Student: How does a small helical protein grip a site where acidic side chains crowd along a strand, beside a loop of prolines and aromatic rings? The target is an SCP2 domain-containing protein from Halobacteria.

Target sequence: MFGSETWLADTVASANSDDDFSKAAEHFDGSIALEIGEQTVWLKIYRGEIIDTEPYVPQFGATFRLTGNEAAWQQLAAGDMSFSQALYETAIRSSGNKLEANRLRDAIELFVRHLQENTTDSTAEMEVAE

Starting minibinder: PPPETPEQRFFREHPPYVVYERLYDIRAALEAGDEELARFIIARLARKLGVPPAEVLAMYREQFQ

The two are predicted to dock like this:
């Protein structure tokens, strides 16, 4: 869709500047893999801050992985579906540590909102860097 | 020295969490025969660190010699 590196960096900066996200994630020390269709967003979070990101799941993996098609993530970002509803209806599947996934539901919803806002705010496609 | 970009600052502040784990990612890609992925990971790590890809390759060789 967009340049993965710049788009991802901008989304992380937006989320880290959002006090609501930082508060929702303040007790999590670990990593989350968001699989959005065929795209991957991996986040390492420490004390409410995203401190690293990749467009693939690193060799050492993630604390938990959330998988869904692009439409499901768009509904979550739009507020048309809560994270709990997405898990219950299997629109988004969770693997790994389910307790920590549930504790981070607000942070996940906020991050995906930032992700969509950075996608929809771009009217020009970014060139893919090799 | 040239001014640091916001992206370079972010990764400078977090290097203990990235470099060694990413070298293992490069190795895993190479062991899987996925040269395109390995090249991508090398280039991305180089951009994160603000160094040439040749320096990332040197780090890789030092780690896995």
């Amino acid at each position: 869709m967009f340049g993965s590196e710049t788009w991802l960096a901008d989304t992380v900066a937006s989320a880290n500047s959002d006090d609501d996200f930082s508060k929702a994630a303040e007790h999590f020390d670990g990593s989350i893999a968001l699989e959005i269709g065929e795209q991957t967003v991996w986040l390492k979070i420490y004390r409410g801050e995203i401190i690293d990101t990749e467009p693939y799941v690193p060799q050492f993996g993630a604390t938990f992985r959330l998988t869904g098609n692009e439409a499901a993530w768009q509904q979550l970002a739009a507020g048309d579906m809560s994270f709990s509803q997405a898990l219950y209806e299997t629109a988004i599947r969770s693997s790994g540590n389910k307790l920590e996934a549930n504790r981070l539901r607000d942070a996940i919803e906020l991050f995906v909102r930032h992700l969509q806002e950075n996608t929809t705010d771009s009217t020009a496609e970014m060139e893919v860097a090799e | 020295p040239p001014p640091e970009t916001p992206e370079q600052r972010f990764f400078r502040e977090h290097p203990p969490y990235v470099v060694y784990e990413r070298l293992y990612d490069i190795r895993a890609a190479l062991e899987a025969g996925d040269e395109e992925l390995a090249r991508f990971i090398i280039a991305r790590l180089a951009r994160k660190l603000g160094v040439p890809p040749a320096e990332v390759l040197a780090m890789y060789r030092e780690q896995f010699q």

Tutor: Burying carboxylates costs them their water, whereas covering rings is generally favorable. At the start, the binder's second and third helices meet the acids and the loop, while its first touches target Ile51. Every structure and binding outcome here is a computer prediction, not a measurement. Each design is compared with the template, the best so far.

Student: What does p.Tyr24Met + p.Asp25Trp + p.Lys48His do?

Tutor: It brings a large predicted loss, with no reliable pose. In the template, Tyr24 lies against target Phe60, Asp25 hydrogen-bonds to target Tyr56 and the Gln59 backbone, and Lys48 pairs with target Asp52 and Glu54. Disturbing any of these could be responsible.

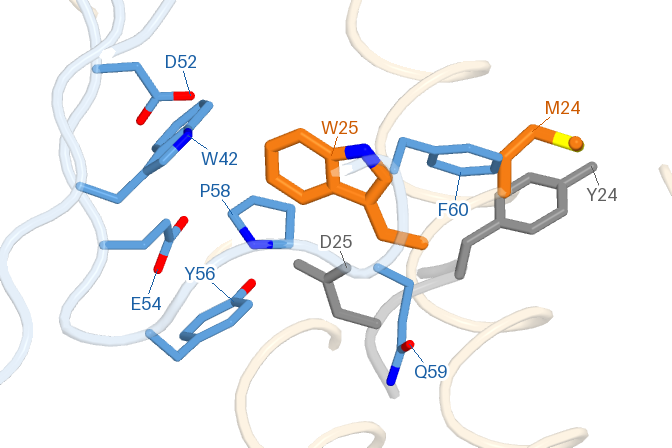
Binder p.Asp25Trp and p.Tyr24Met near target Tyr56, Gln59 and Phe60, with old side chains gray, new ones orange and target residues blue. These views use one predicted model apiece and draw its polar contacts as dashes; the text goes by what most predictions agree on, which may be fewer bonds.

Student: And p.Val19Ile + p.Glu21Arg + p.Tyr24Val?

Tutor: Predicted affinity rises, and this becomes the template. Arg21 keeps the contact with target Phe60, Val24 meets target Gln59 instead of Phe60, and position 19 stays off the interface. Binder Leu37 now reaches target Tyr56. Swapping an acid for a base may suit this acidic surface, though no mutation is isolated.

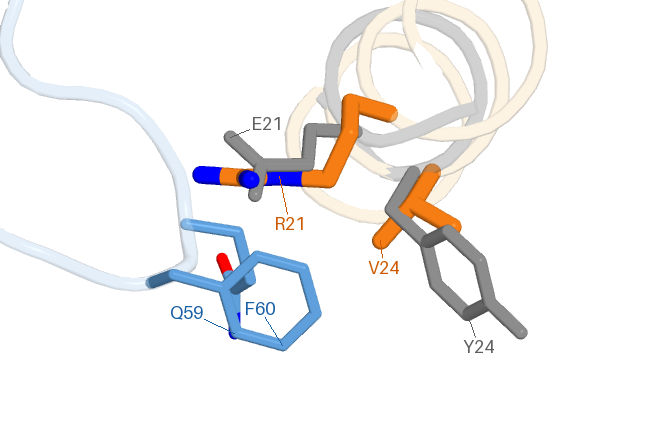
Binder p.Tyr24Val and p.Glu21Arg beside target Gln59 and Phe60.

Student: What about p.Pro6Ile + p.Glu7Val + p.Asp25Leu?

Tutor: That design is expected to be a much weaker binder, and its placement is uncertain. Template Pro6 touches target Glu49, and Glu7 hydrogen-bonds to target Thr53. Neither valine nor leucine can make the side-chain hydrogen bonds of the acid it replaces.

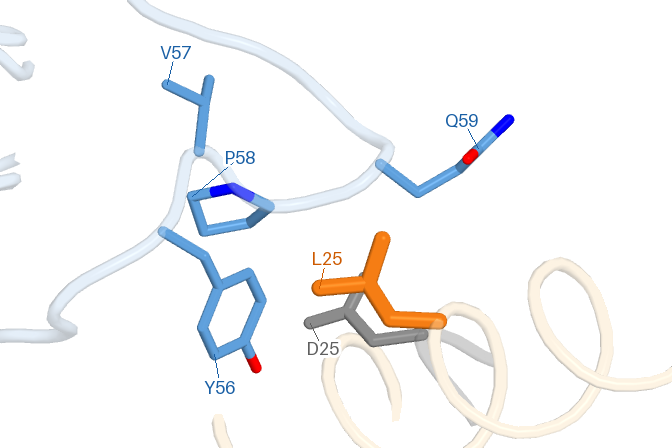
Binder p.Asp25Leu, overlaid on the template pose, near target Tyr56, Pro58 and Gln59.

Student: How does p.Asp25Ser + p.Phe40Leu + p.Arg47Ala fare?

Tutor: Predicted affinity falls sharply, leaving no trustworthy pose. Serine may be too short for Asp25's bonds to the loop. The binder also gives up Phe40's ring against target Pro55 and Arg47's salt bridge to target Glu5.

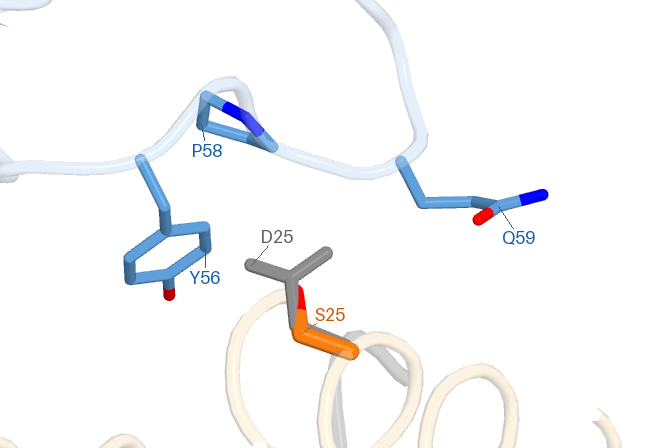
Binder p.Asp25Ser, overlaid on the template pose, near target Tyr56, Pro58 and Gln59.

Student: And p.Arg22Asn + p.Lys48His?

Tutor: It is predicted to bind far worse, without a dependable pose. Template Arg22 forms salt bridges with target Asp52 and Glu54, which Lys48 now only grazes. Short, neutral asparagine cannot replace those bridges, although histidine may share the blame.

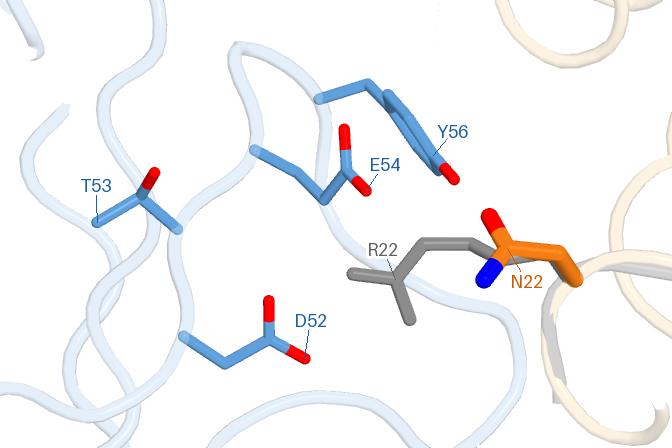
Binder p.Arg22Asn, overlaid on the template pose, near target Asp52 and Glu54.

Student: What follows from p.Tyr17Glu + p.Arg44His?

Tutor: A large predicted loss, and no convincing complex. Template Tyr17 merely brushes target Lys44, but Arg44 bridges target Glu5 and Glu54, hydrogen-bonds to Thr53 and rests on Pro55. Histidine probably lacks the reach and charge for that network.

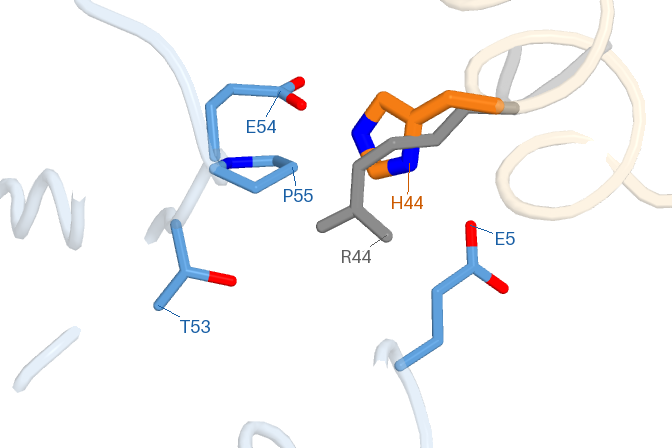
Binder p.Arg44His, overlaid on the template pose, among target Glu5, Thr53, Glu54 and Pro55.

Student: What about p.Glu7Gln + p.Arg21Met + p.Lys48Arg?

Tutor: The set is predicted to be tolerated, with essentially no change, so the template stays. Gln7 removes a negative charge near target Asp52 and hydrogen-bonds to the target's Ile50 backbone. Met21 still touches target Phe60, and Arg48 bridges target Asp52 and Glu54, but binder Arg44 loses its bridge to target Glu5. These effects may cancel.

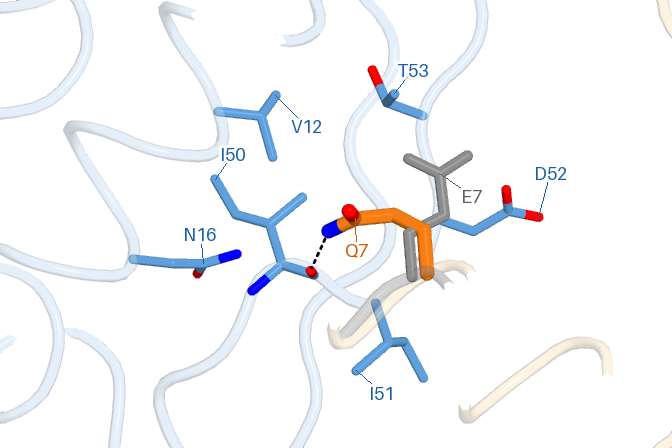
Binder p.Glu7Gln beside target Ile50, Ile51 and Asp52.

Student: And p.Phe11Ile + p.Val18Phe?

Tutor: A large predicted gain makes this the template. Phe18 lies against target Asp52, where valine has no lasting contact, while position 11 stays off the interface. Binder Lys48 regains its bridges to target Asp52 and Glu54 and its bond to the Thr53 backbone. The ring may fill a gap, though Ile11 could help indirectly.

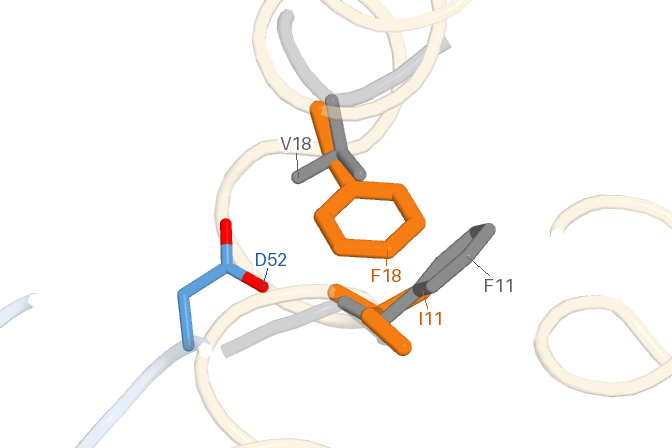
Binder p.Val18Phe and p.Phe11Ile with target Asp52.

Student: How does p.Ala28Gly + p.Arg47Glu compare?

Tutor: It is predicted to be damaging. Glu47 puts a like charge beside target Glu5 in place of a salt bridge, probably repelling it. Gly28, lacking alanine's methyl group, nearly loses touch with target Gln59.

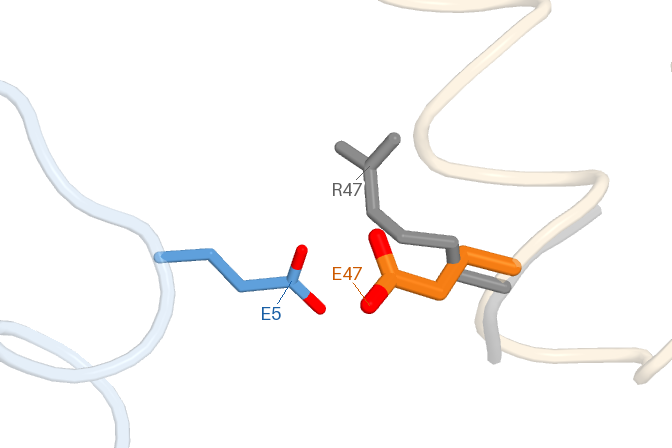
Binder p.Arg47Glu beside target Glu5.

Student: What happens with p.Pro6Ala + p.Glu13Leu + p.Arg22His?

Tutor: Predicted affinity falls steeply. His22 offers a hydrogen bond to target Glu54 instead of arginine's salt bridges, plausibly a poor exchange. Ala6 keeps target Glu49 but loses Ile51, and position 13 has no stable contact either way.

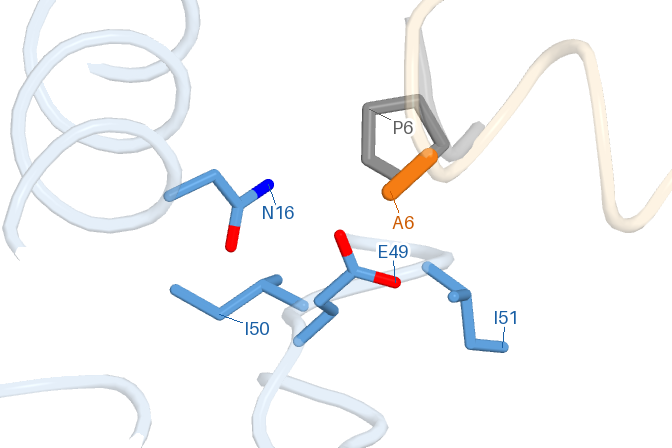
Binder p.Pro6Ala near target Glu49 and Ile51.

Student: And p.Ala28Leu + p.Arg44Pro + p.Lys48Arg?

Tutor: This is expected to be a far weaker binder, with no settled pose. Proline removes Arg44's network and may distort the third helix, while Leu28 could crowd target Gln59. Arg48 appears in an earlier tolerated set, making it less suspect.

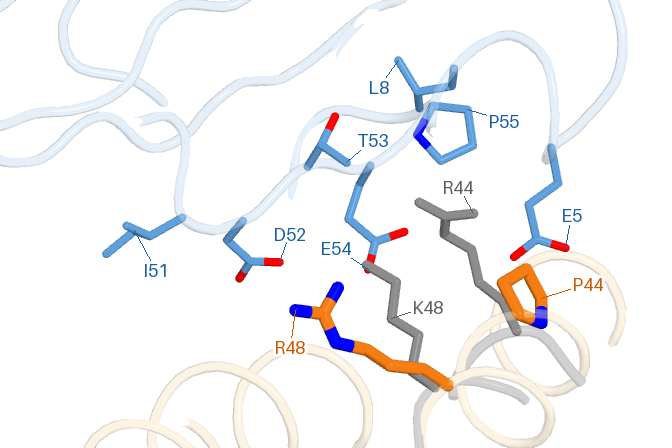
Binder p.Arg44Pro and p.Lys48Arg, overlaid on the template pose, near target Glu5, Asp52 and Glu54.

Student: What about p.Glu7Gln + p.Pro16Gly + p.Ile42Val?

Tutor: The combination is predicted to be advantageous and becomes the template. Gln7 again removes the like charge near target Asp52 and bonds to the Ile50 backbone, while binder positions 16 and 42 make no lasting target contact. The amide plausibly helps, but its earlier appearance brings no net gain, so the accompanying mutations may matter.

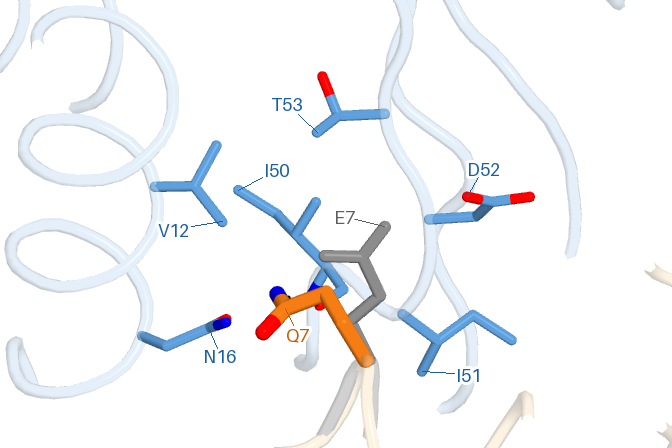
Binder p.Glu7Gln near target Ile50, Ile51 and Asp52.

Student: How does p.Pro6Val + p.Arg22Leu + p.Arg47His fare?

Tutor: It is predicted to bind much worse. Val6 adds a contact with target Asn16, but Leu22 cannot bridge target Asp52 and Glu54, and His47 lets go of target Glu5. The lost charge pairing probably outweighs the added packing.

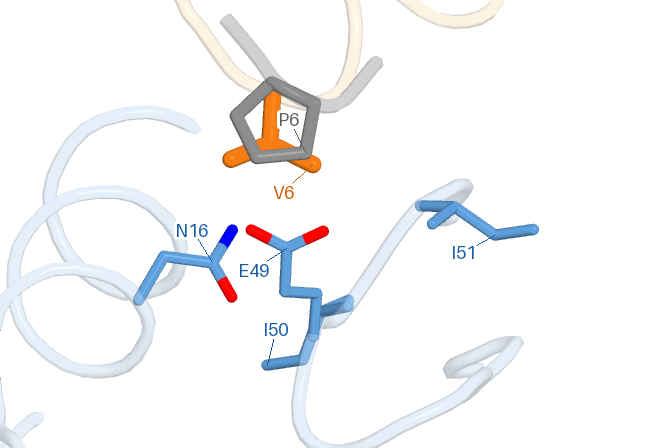
Binder p.Pro6Val near target Asn16, Glu49 and Ile51.

Student: And p.Phe18Lys + p.Phe40Asp?

Tutor: The predicted loss is large, and the binder shifts. Lys18 trades ring packing on target Asp52 for a hydrogen bond to the Ile51 backbone. Asp40 loses target Pro55, whose nonpolar ring presumably makes a poor partner for a carboxylate.

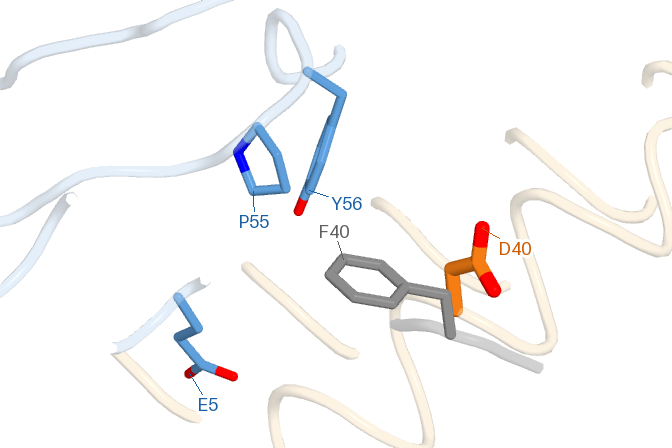
Binder p.Phe40Asp near target Glu5, Pro55 and Tyr56.

Student: What does p.Phe18Val + p.Arg21Glu + p.Phe40Met do?

Tutor: Predicted affinity falls. Val18 scarcely reaches target Asp52, whereas Glu21 still meets target Phe60, and Met40 keeps target Pro55 and adds Tyr56. The missing ring at 18 or the added negative charge may explain the decline.

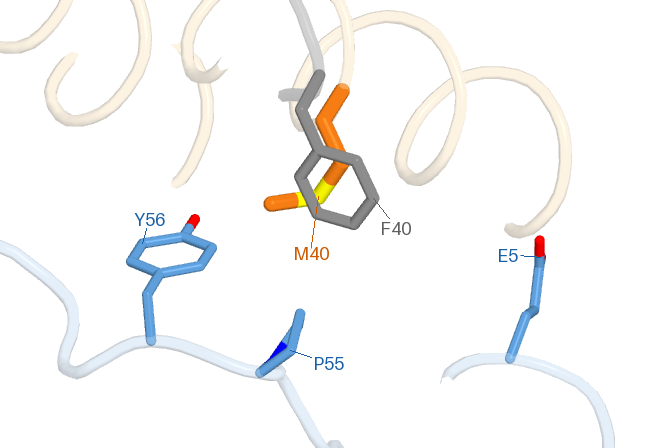
Binder p.Phe40Met beside target Pro55 and Tyr56.

Student: What about p.Gln7Met + p.Phe18Tyr + p.Val24Leu?

Tutor: It is predicted to be severely damaging. Met7 touches target Val12, Ile51 and Asp52 but forfeits the Ile50 backbone bond. Tyr18 stays on target Asp52, Leu24 moves from target Gln59 to Phe60, and binder Phe10 loses target Lys44 and Asp52. These modest changes do not fully explain so large a drop.

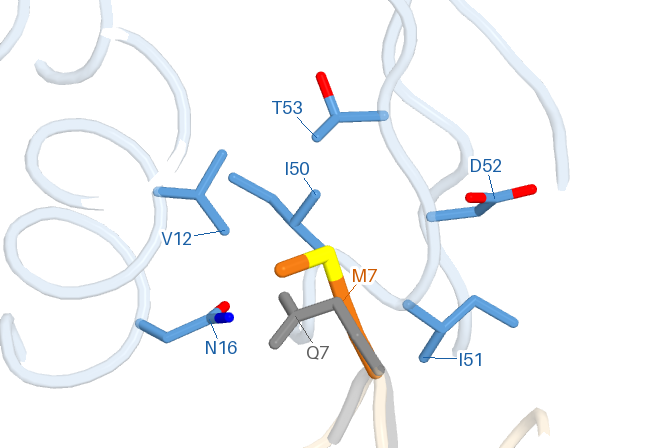
Binder p.Gln7Met among target Val12, Ile50, Ile51 and Asp52.

Student: And p.Pro6Ala + p.Gln7Lys + p.Val24Leu?

Tutor: This design is expected to be a weaker binder. Ala6 gains target Tyr46 and a backbone hydrogen bond to Glu49 but leaves Ile51. Lys7 lacks glutamine's bond to target Ile50, and Leu24 again moves to target Phe60. Binder Arg9 abandons its bridge to target Glu49 and approaches the target's own Arg47, a likely repulsion.

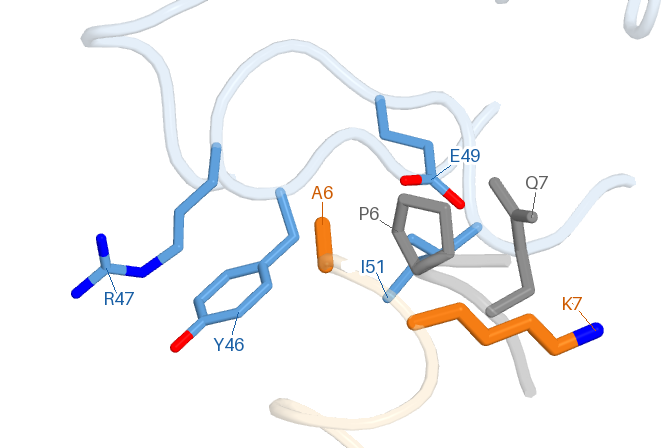
Binder p.Pro6Ala and p.Gln7Lys, with the template overlaid on the new pose, near target Tyr46, Arg47, Glu49 and Ile51.

Student: Which design is best overall?

Tutor: The one carrying p.Glu7Gln + p.Phe11Ile + p.Pro16Gly + p.Val18Phe + p.Val19Ile + p.Glu21Arg + p.Tyr24Val + p.Ile42Val. It is predicted to bind far better than the start, with a confidently modelled interface.

Its sequence: PPPETPQQRFIREHPGYFIYRRLVDIRAALEAGDEELARFIVARLARKLGVPPAEVLAMYREQFQ

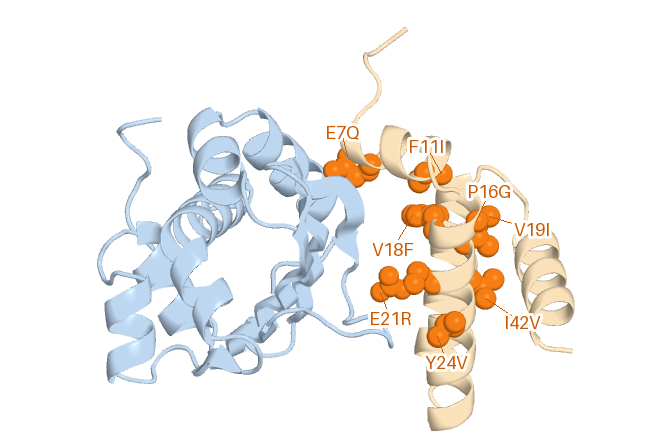
The final complex, with the target pale blue, the binder pale orange and side chains differing from the start as orange spheres.

Student: So what does this target want from a binder?

Tutor: Because the mutations come in groups, individual roles are inferred. The predictions favor long, positive side chains facing the acids: binder Arg22 at target Asp52 and Glu54, Arg44 at target Glu5 and Glu54, Arg47 at target Glu5, and Arg9 at target Glu49. They favor polar groups that bond to the target's backbone, Asp25 at Gln59 and Gln7 at Ile50. Around these they favor nonpolar packing, with binder Pro6 and Phe10 on target Ile51, Phe18 on target Asp52, Phe40 on target Pro55 and compact Val24 on target Gln59. They argue against shortening or neutralizing binder arginines 22, 44 and 47, replacing Asp25, removing the ring at 18, or putting acids at 40 or 47.